The target is the bacterial thiamine biosynthesis protein ThiJ, and the binder is a nanobody, numbered sequentially along its chain.

Target sequence: MGIVKPLKTGRLAGKRIGILLESDFVEDEIAYYQRRFAEDGAEVRLLSRLWGQPSVTFSGHEHRGTIEVDGDLEQLDYHELLQFSALIVPSGMVADRLRYTEDVEHDSPALELLRRAFRIPSLVKAFSCHGLMLVPGAKDLVADRPVTCHNNL

Starting binder: QVQLVESGGGPVEAGGSLRLSCAASGRISSNYVMAWFRQAPGKEREFLSVLKSSGRIASIADSVKGRFTMSRDPAKITVYLQMNGLKPEDTAVYYCAASVVQIYGAGGSDKYYDDWGQGTQVTVSS

Predicted complex (target, then binder):
């Protein structure tokens, strides 16, 4: 009888990592994060706007590989954010698409989430170098705070 | 590491049906997915379908949509590929694969799967 057991060990065991996602994600970048965090025992949650649907499917930039996302970033309140150890904004067009807003006088839902996340010191905020493009609309958030810029090769 | 064992292949006449099984054992992460691929002689490996740990089919290739269906035994860690309306061009070695990477479909997606079975031969006669 074969029994499949979850990986429960590693330096990130019990930790939850959120990755914000949209269309035109870079497949090798997302695969790298999923592999690396799983090797360290972390739970990886993919997050996006779901537009009232139970999930949304996105296509990648280079190979048209698909990812189905069922984590609704608009449904994360303060207590739910406290359950994450990190939020990652991937490179490229993902950051550009996360800036979309129906009302030009308001931040996008992703930027609003990041503003709330920056008020939680225990929650690491990580950006690829292209992910920092989401930040120019909220440059005051990063002026006095540690952030990580990571180039995916 | 996850160990994967395929079964259920064999000869079948065109228009017939087969059900392939893939039994998994070992250690997995909570984000684990299982997929079916196939490879005909002299061709690149082709993605067919992927099932999330929830039991939901996340993707299926257009070439087999409507004819092939992936499912899971809720009581066991076994996934199935039901193949109906088989054609000679379906002749291939069929592989079960698994990964924590949740990128599906498209050419070259096999590189995202870290664990593979040995394969089971399906031969469809005309």
């Amino acid at each position: 009888m074969g029994i499949v057991k979850p990986l429960k060990t590693g330096r990130l065991a019990g930790k939850r990592i959120g990755i914000l996602l949209e269309s035109d994600f870079v497949e090798d970048e997302i695969a790298y994060y999923q592999r690396r965090f799983a090797e360290d025992g972390a739970e990886v949650r993919l997050l996006s706007r779901l537009w009232g649907q139970p999930s949304v499917t996105f296509s990648g930039h280079e190979h048209r590989g698909t990812i189905e996302v069922d984590g609704d970033l608009e449904q994360l309140d303060y207590h739910e954010l406290l359950q994450f150890s990190a939020l990652i904004v991937p490179s490229g067009m993902v950051a550009d698409r996360l800036r979309y807003t129906e009302d030009v006088e308001h931040d996008s839902p992703a930027l609003e989430l990041l503003r709330r996340a920056f008020r939680i010191p225990s929650l690491v905020k990580a950006f690829s170098c292209h992910g920092l493009m989401l930040v120019p609309g909220a440059k005051d958030l990063v002026a006095d705070r540690p952030v990580t810029c990571h180039n995916n090769l | 590491q996850v160990q994967l064992v395929e079964s259920g292949g064999g000869p079948v006449e065109a228009g017939g049906s087969l059900r392939l099984s893939c039994a998994a054992s070992g250690r997995i992460s909570s984000n684990y997915v299982m997929a079916w691929f196939r490879q005909a002689p002299g061709k690149e490996r082709e993605f067919l379908s992927v099932l999330k740990s929830s039991g939901r089919i996340a993707s299926i290739a257009d070439s087999v949509k409507g004819r092939f269906t992936m499912s899971r035994d809720p009581a066991k860690i076994t996934v199935y590929l039901q193949m109906n309306g088989l054609k000679p061009e379906d002749t291939a070695v069929y592989y079960c694969a698994a990964s924590v990477v949740q990128i599906y479909g498209a050419g070259g997606s096999d590189k995202y799967y870290d664990d593979w079975g040995q394969g089971t031969q399906v031969t469809v006669s005309s």

All structures, and all verdicts on whether binding rises, falls or holds, are computed rather than measured.

Problem: Would the binder be predicted to bind better or worse after I103S + D110E? In the starting design, our first template, CDR3 residue Ile103 packs against target Phe25, Glu27, Ala31, Gly65 and Ile67. Asp110 has no steady contact.

Solution: Far worse, apparently, and no reliable pose emerges. A small polar serine probably cannot fill the largely nonpolar site of Ile103, although two residues change at once.

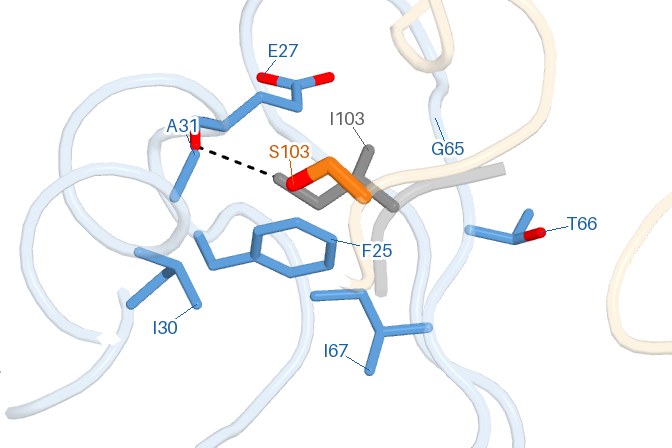
I103S beside target Phe25, Glu27, Ala31, Gly65 and Ile67, with the old side chain gray, the new one orange and the target blue. Only one of the repeated predictions is pictured each time, with dashes for its possible hydrogen bonds; the text counts only contacts that most of the models share.

Problem: What's the predicted binding verdict on G107P + D114S? In CDR3, Gly107 grazes target His63, and Asp114 forms a salt bridge with target Arg35.

Solution: Indifferent: no real change, so the template stays. Neither new residue holds a contact, and binder Lys111 loses its backbone hydrogen bond to target Arg35. The Asp114 salt bridge appears dispensable.

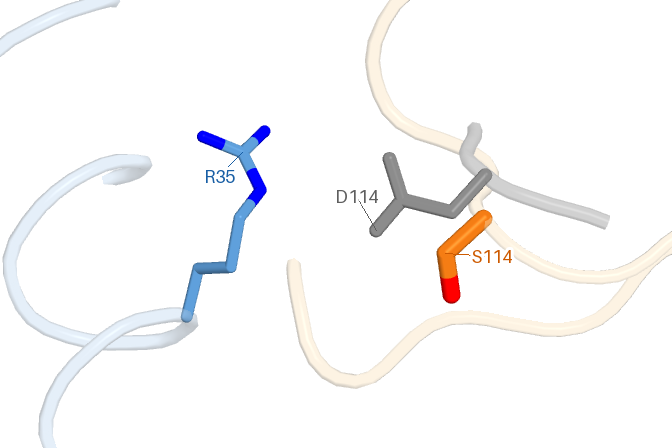
D114S beside target Arg35.

Problem: How does Y104F + Y112S alter modelled recognition of the target? Binder Tyr104 pairs backbone to backbone with target Thr66. Binder Tyr112 rests on target Glu27 and Ala31 and hydrogen-bonds to Asp28 and, through its backbone, Arg35.

Solution: Predicted recognition worsens. Phe104 keeps the backbone pairing, but Ser112 only brushes target Arg35, and the pose shifts. Losing the ring that lay against the target helix is a plausible cause.

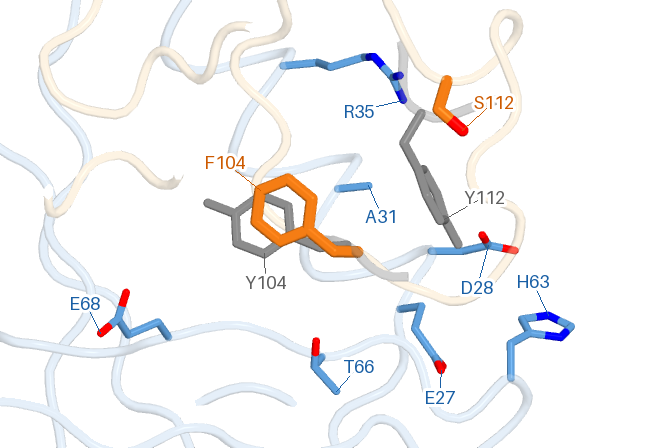
Y104F + Y112S among target Glu27, Asp28, Ala31, Arg35 and Thr66.

Problem: Does the I57S variant lose or gain predicted affinity? Ile57, in CDR2, has no lasting contact with the target.

Solution: It gains predicted affinity and becomes the template. Ser57 hydrogen-bonds to target Glu68, while binder Arg56 moves its salt bridge from Glu68 to Asp70. Binder Gln102 and Tyr104 also gain packing on target Ile67 and Thr66, respectively. A small hydroxyl seems to suit this acidic edge better than an unused hydrophobic group.

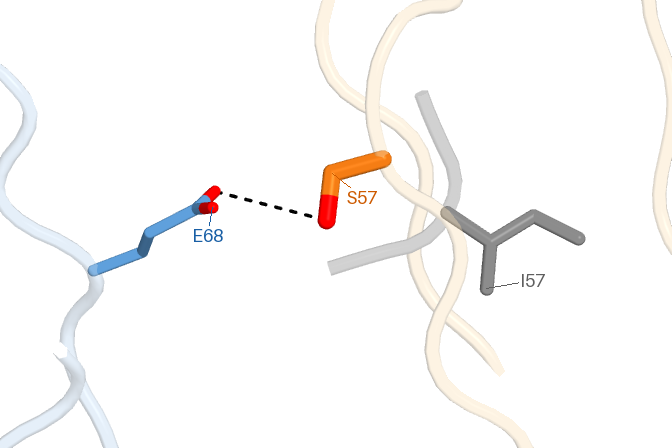
I57S beside target Glu68.

Problem: Should we expect better or worse binding after G26T + R56K? Gly26, in CDR1, makes backbone hydrogen bonds with target Ile3 and Lys5, and binder Arg56 pairs with target Asp70.

Solution: Neither, it should be similar, and the template is kept. Thr26 bonds to the backbone of target Val4 instead, and Lys56 finds no steady partner. These particular contacts seem negotiable.

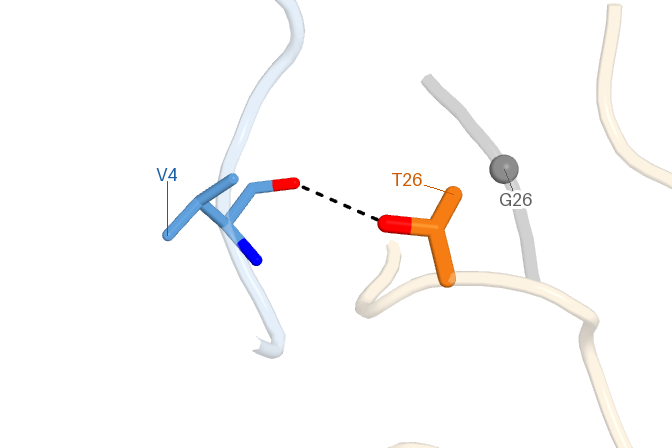
G26T near target Val4, with the old binder laid onto the new pose.

Problem: What's the computed verdict on Y104H + A106I? Binder Tyr104 pairs with and packs against target Thr66, while Ala106 lightly touches target His63, Arg64 and Gly65.

Solution: Unfavorable: weaker predicted binding. His104 keeps the backbone pairing but loses the packing, and Ile106 now presses on all three of those target residues. The added contact may not repay the loss of tyrosine's larger ring.

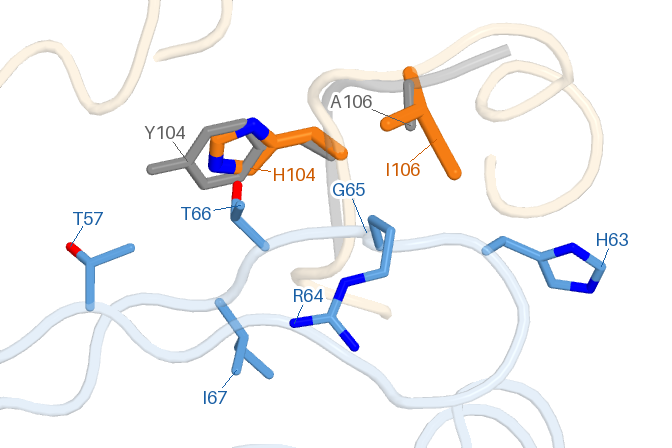
Y104H + A106I along target His63 to Ile67.

Problem: How is recognition expected to change with S29G + S57A + Y112I? Binder Ser29 skims target Ala38, Ser57 bonds to target Glu68, and Tyr112 covers target Glu27 and Ala31 while bonding to Asp28.

Solution: Predicted recognition worsens sharply. Gly29 and Ala57 hold no contacts, and Ile112 makes only a backbone bond to target Arg35. Removing two hydroxyl groups that served acidic partners, along with a ring, probably contributes.

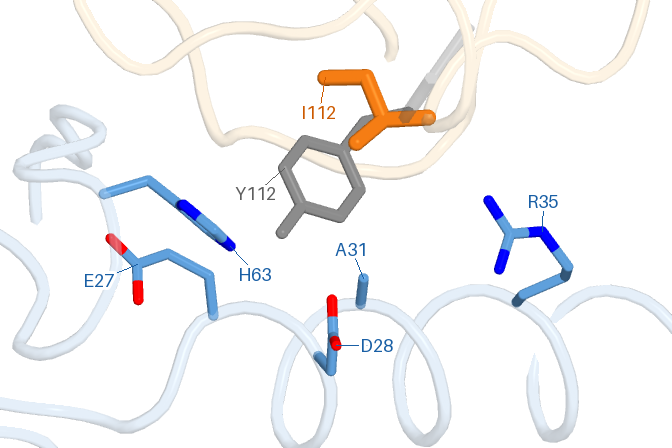
Y112I beside target Glu27, Asp28, Ala31 and Arg35.

Problem: Is affinity predicted to fall or rise with A58L + A106P? Ala58, in CDR2, has no steady contact, and binder Ala106 just reaches target His63, Arg64 and Gly65.

Solution: It is predicted to rise, and both mutations join the template. Leu58 packs on target Glu68, and binder Arg56 regains its salt bridge there, although Ser57 loses its hydrogen bond. Binder Tyr104 adds packing on target Ile67. Pro106 makes no steady contact but may stiffen CDR3; the two effects cannot be separated.

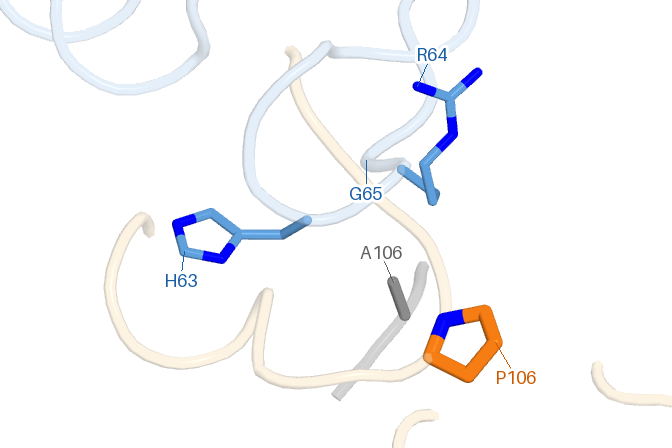
A106P near target His63, Arg64 and Gly65.

Problem: Would modelled binding be better or worse after I28V + G107K? Ile28, in CDR1, packs on target Val4 and pairs with the Lys5 backbone. Binder Gly107 grazes target His63.

Solution: Neither, it should be about the same, so the template stands. Val28 gives up the packing but pairs with the backbones of target Lys5 and Leu7, and Lys107 still only grazes His63. Gains and losses elsewhere may cancel.

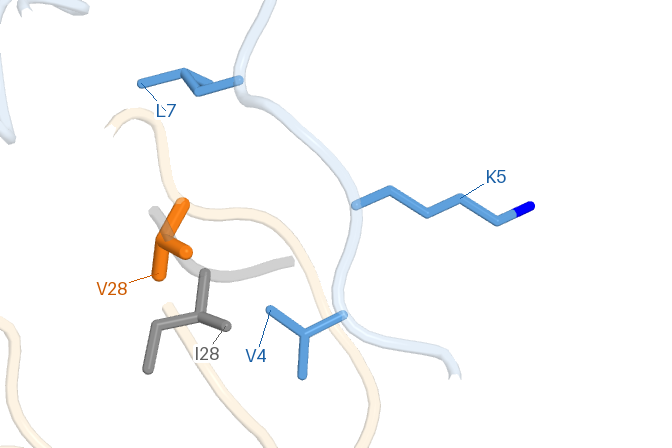
I28V beside target Val4, Lys5 and Leu7.

Problem: What's the predicted verdict on L58T + V101G + Q102P? Binder Leu58 rests on target Glu68, and Val101 on target Ala31 and Arg35. Binder Gln102 packs on target Ile67 and bonds to Gln34 through its backbone.

Solution: Strongly unfavorable: much weaker predicted binding, with no dependable pose. Glycine removes a packing side chain, while proline restricts the backbone and lacks its hydrogen-bond donor. Either could unsettle CDR3, and the loss of Leu58 may add to that.

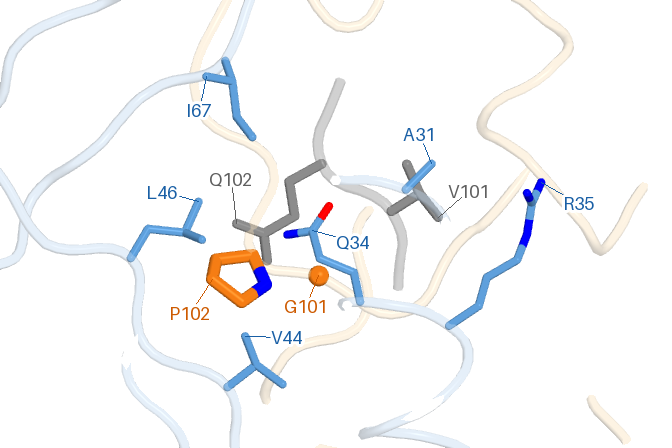
V101G + Q102P laid onto the template's pose, near target Ala31, Gln34, Arg35 and Ile67.

Problem: How does G26M + V101T + Y112L alter modelled recognition? Binder Gly26 pairs with the target Lys5 backbone. Against the target helix, Val101 touches Ala31 and Arg35, and Tyr112 touches Glu27, Asp28 and Ala31.

Solution: Predicted recognition is much worse. The pose shifts and several CDR1 contacts vanish. Thr101 preserves valine's packing, but Leu112 makes only a backbone bond to target Arg35, suggesting that an aliphatic side chain cannot stand in for this tyrosine.

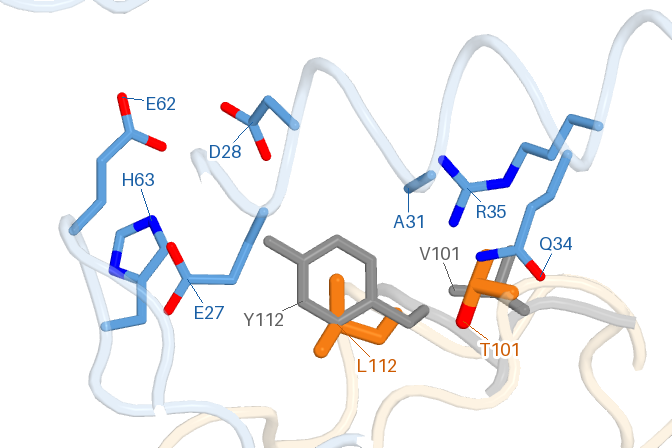
V101T + Y112L beside target Glu27, Asp28, Ala31, Gln34 and Arg35.

Problem: Does V101L + I103S + Y104G lose or gain predicted affinity? Binder Val101 sits on target Ala31 and Arg35, Ile103 on target Phe25, Glu27 and Gly65, and Tyr104 on target Thr66 and Ile67.

Solution: It loses a great deal of predicted affinity, and the pose becomes uncertain. Stripping two adjacent large side chains probably removes much of the CDR3 packing surface.

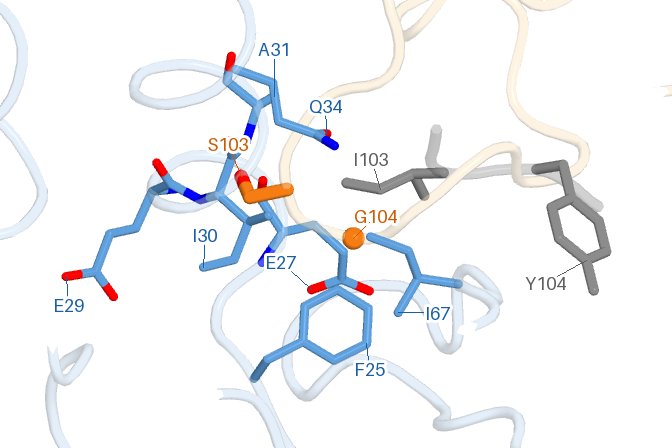
I103S + Y104G laid onto the template's pose, near target Phe25, Glu27, Ala31 and Ile67.

Problem: Would the binder be expected to bind better or worse after I103L alone? Ile103 packs against target Phe25, Glu27 and Gly65.

Solution: Far worse, by prediction. Leu103 touches the same residues plus target Ile67, so the contacts do not explain the drop. The two side chains are isomers, which suggests that isoleucine's exact shape, branched next to the backbone, matters beyond its hydrophobicity.

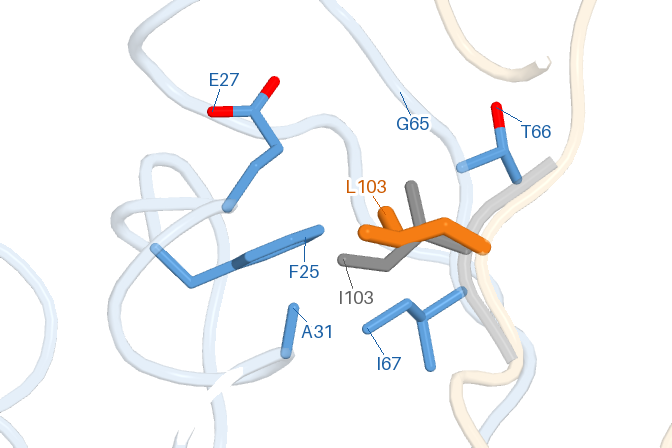
I103L among target Phe25, Glu27, Gly65 and Ile67.

Problem: What's the computed binding verdict on G26S + Y104F? Binder Gly26 pairs with the target Lys5 backbone, and Tyr104 pairs with target Thr66 and packs on Thr66 and Ile67.

Solution: Unfavorable: weaker predicted binding. Phe104 retains tyrosine's contacts, but Ser26 loses the pairing, and binder Ile28 and Ile77 slip off target Val4. Either this loosening or the missing hydroxyl could be responsible, since position 26 tolerated threonine earlier.

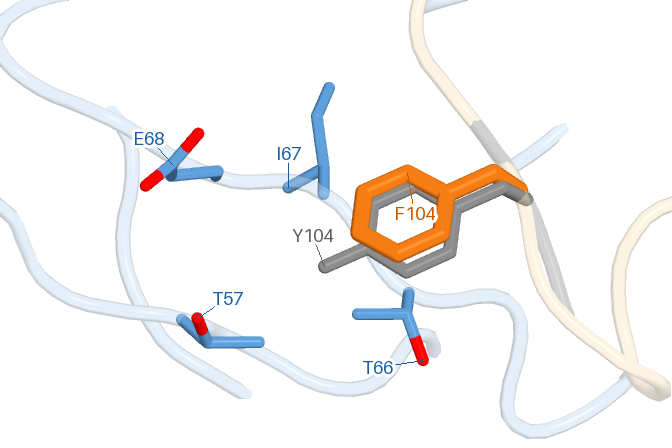
Y104F beside target Thr66, Ile67 and Glu68.

Problem: How does M34F + D110E + Y113F alter predicted recognition? Met34 lies in CDR1, Asp110 and Tyr113 in CDR3, and none steadily contacts the target.

Solution: Predicted recognition improves, and all three mutations enter the template. The contacts offer no explanation: the new residues also lack steady partners, and binder Gly26 even loses its bond to target Lys5. Better internal support for the loops is one possibility.

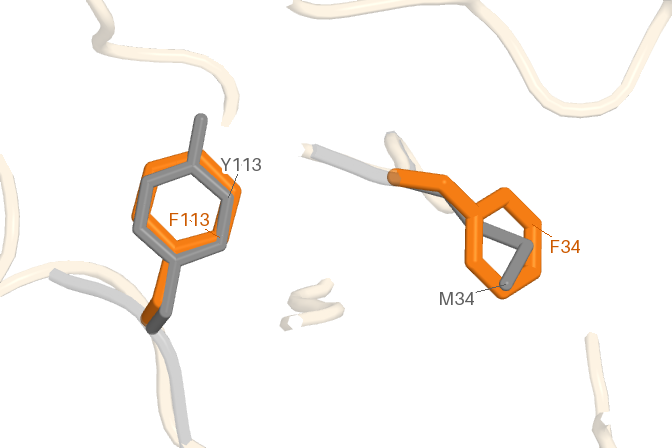
M34F + Y113F, with no target residue close enough to be drawn.

Problem: Is affinity predicted to fall or rise with I103P + Y112E + D114G? Binder Ile103 packs on target Phe25, Glu27 and Gly65. Tyr112 packs on target Glu27, Ala31 and His63 and bonds to Asp28, and Asp114 pairs with target Arg35.

Solution: It is predicted to fall steeply, leaving no trustworthy pose. Two major packing residues go at once, and Glu112 would bring negative charge toward target Glu27 and Asp28, which probably repel it.

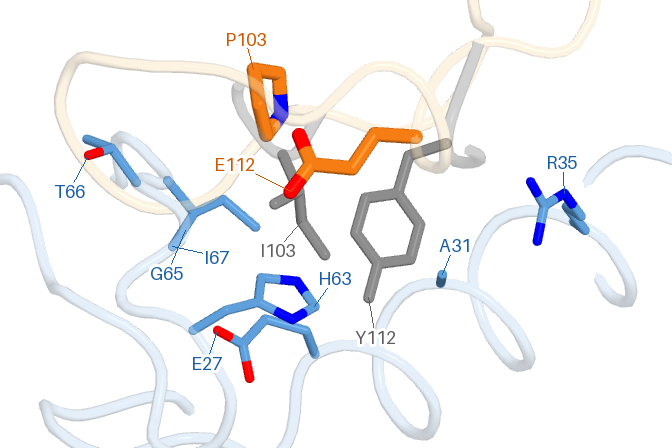
I103P + Y112E laid onto the template's pose, near target Glu27, Ala31, Arg35 and Gly65.

Problem: Should we expect better or worse binding after I103V + K111T? Binder Ile103 contacts target Phe25, Glu27 and Gly65. Binder Lys111 forms a salt bridge with target Asp28 and a backbone bond to Arg35.

Solution: Worse, apparently. Val103 keeps the branching but no longer reaches target Phe25, and Thr111 keeps the backbone bond without the salt bridge. Either loss could account for the decline.

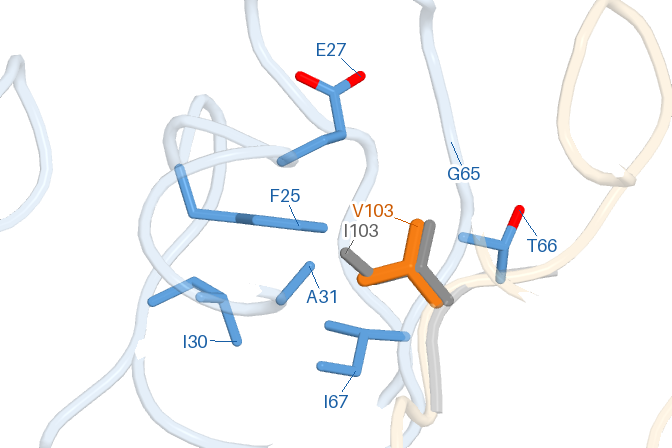
I103V among target Phe25, Glu27 and Gly65.

Problem: What's the predicted verdict on Q102N + Y112K? Binder Gln102 bonds through its backbone to target Gln34. Binder Tyr112 lies on target Glu27, Ala31 and His63 and bonds to Asp28.

Solution: Strongly unfavorable: much weaker predicted binding. The pose shifts, though Asn102 still bonds to target Gln34. Lys112 pairs with target Asp28, but binder Lys111 loses that same salt bridge, and the new charge sits near target Arg35. Lysine seems to trade away the ring's packing for no net electrostatic gain.

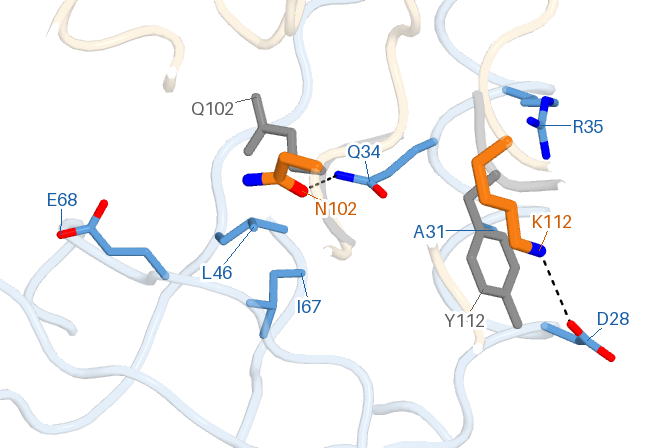
Q102N + Y112K near target Asp28, Gln34, Arg35 and Ile67.

The best design carries M34F + I57S + A58L + A106P + D110E + Y113F. It is predicted to bind far better than the start, with a confidently modelled interface.

Final binder: QVQLVESGGGPVEAGGSLRLSCAASGRISSNYVFAWFRQAPGKEREFLSVLKSSGRSLSIADSVKGRFTMSRDPAKITVYLQMNGLKPEDTAVYYCAASVVQIYGPGGSEKYFDDWGQGTQVTVSS

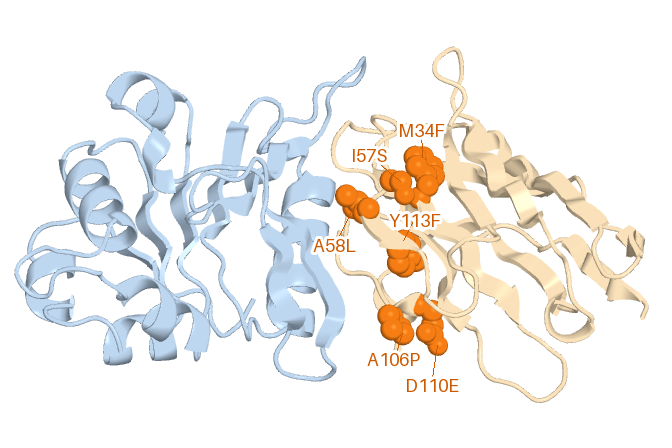
The final complex, with the target pale blue, the binder pale orange and the mutated side chains as orange spheres.

The predictions favor a CDR3 that keeps its original grip on the target's helix and nearby strand. The clearest preference is isoleucine at binder position 103, against target Phe25, Glu27 and Gly65, where even leucine is predicted to cost heavily. Tyrosines are favored at 112, covering the helix and bonding to target Asp28, and at 104, along target Thr66, though neither was mutated alone. Binder Val100 and Val101 supply compact packing around target Arg35, Gln102 bonds to target Gln34, and Lys111 offers target Asp28 a positive partner.

In CDR2, the predictions favor serine at 57 and, introduced together with Pro106, leucine at 58. Binder Lys52 meets target Glu68 and Asp70, and Arg56 meets Glu68, though the salt bridges from Arg56 and Asp114 appear expendable. The changes to avoid are reshaping Ile103, replacing Tyr112 with small, aliphatic or charged residues, and putting glycine or proline into positions 101 to 104. The predicted gains come from the margins of this core and from residues that make no steady contact with the target.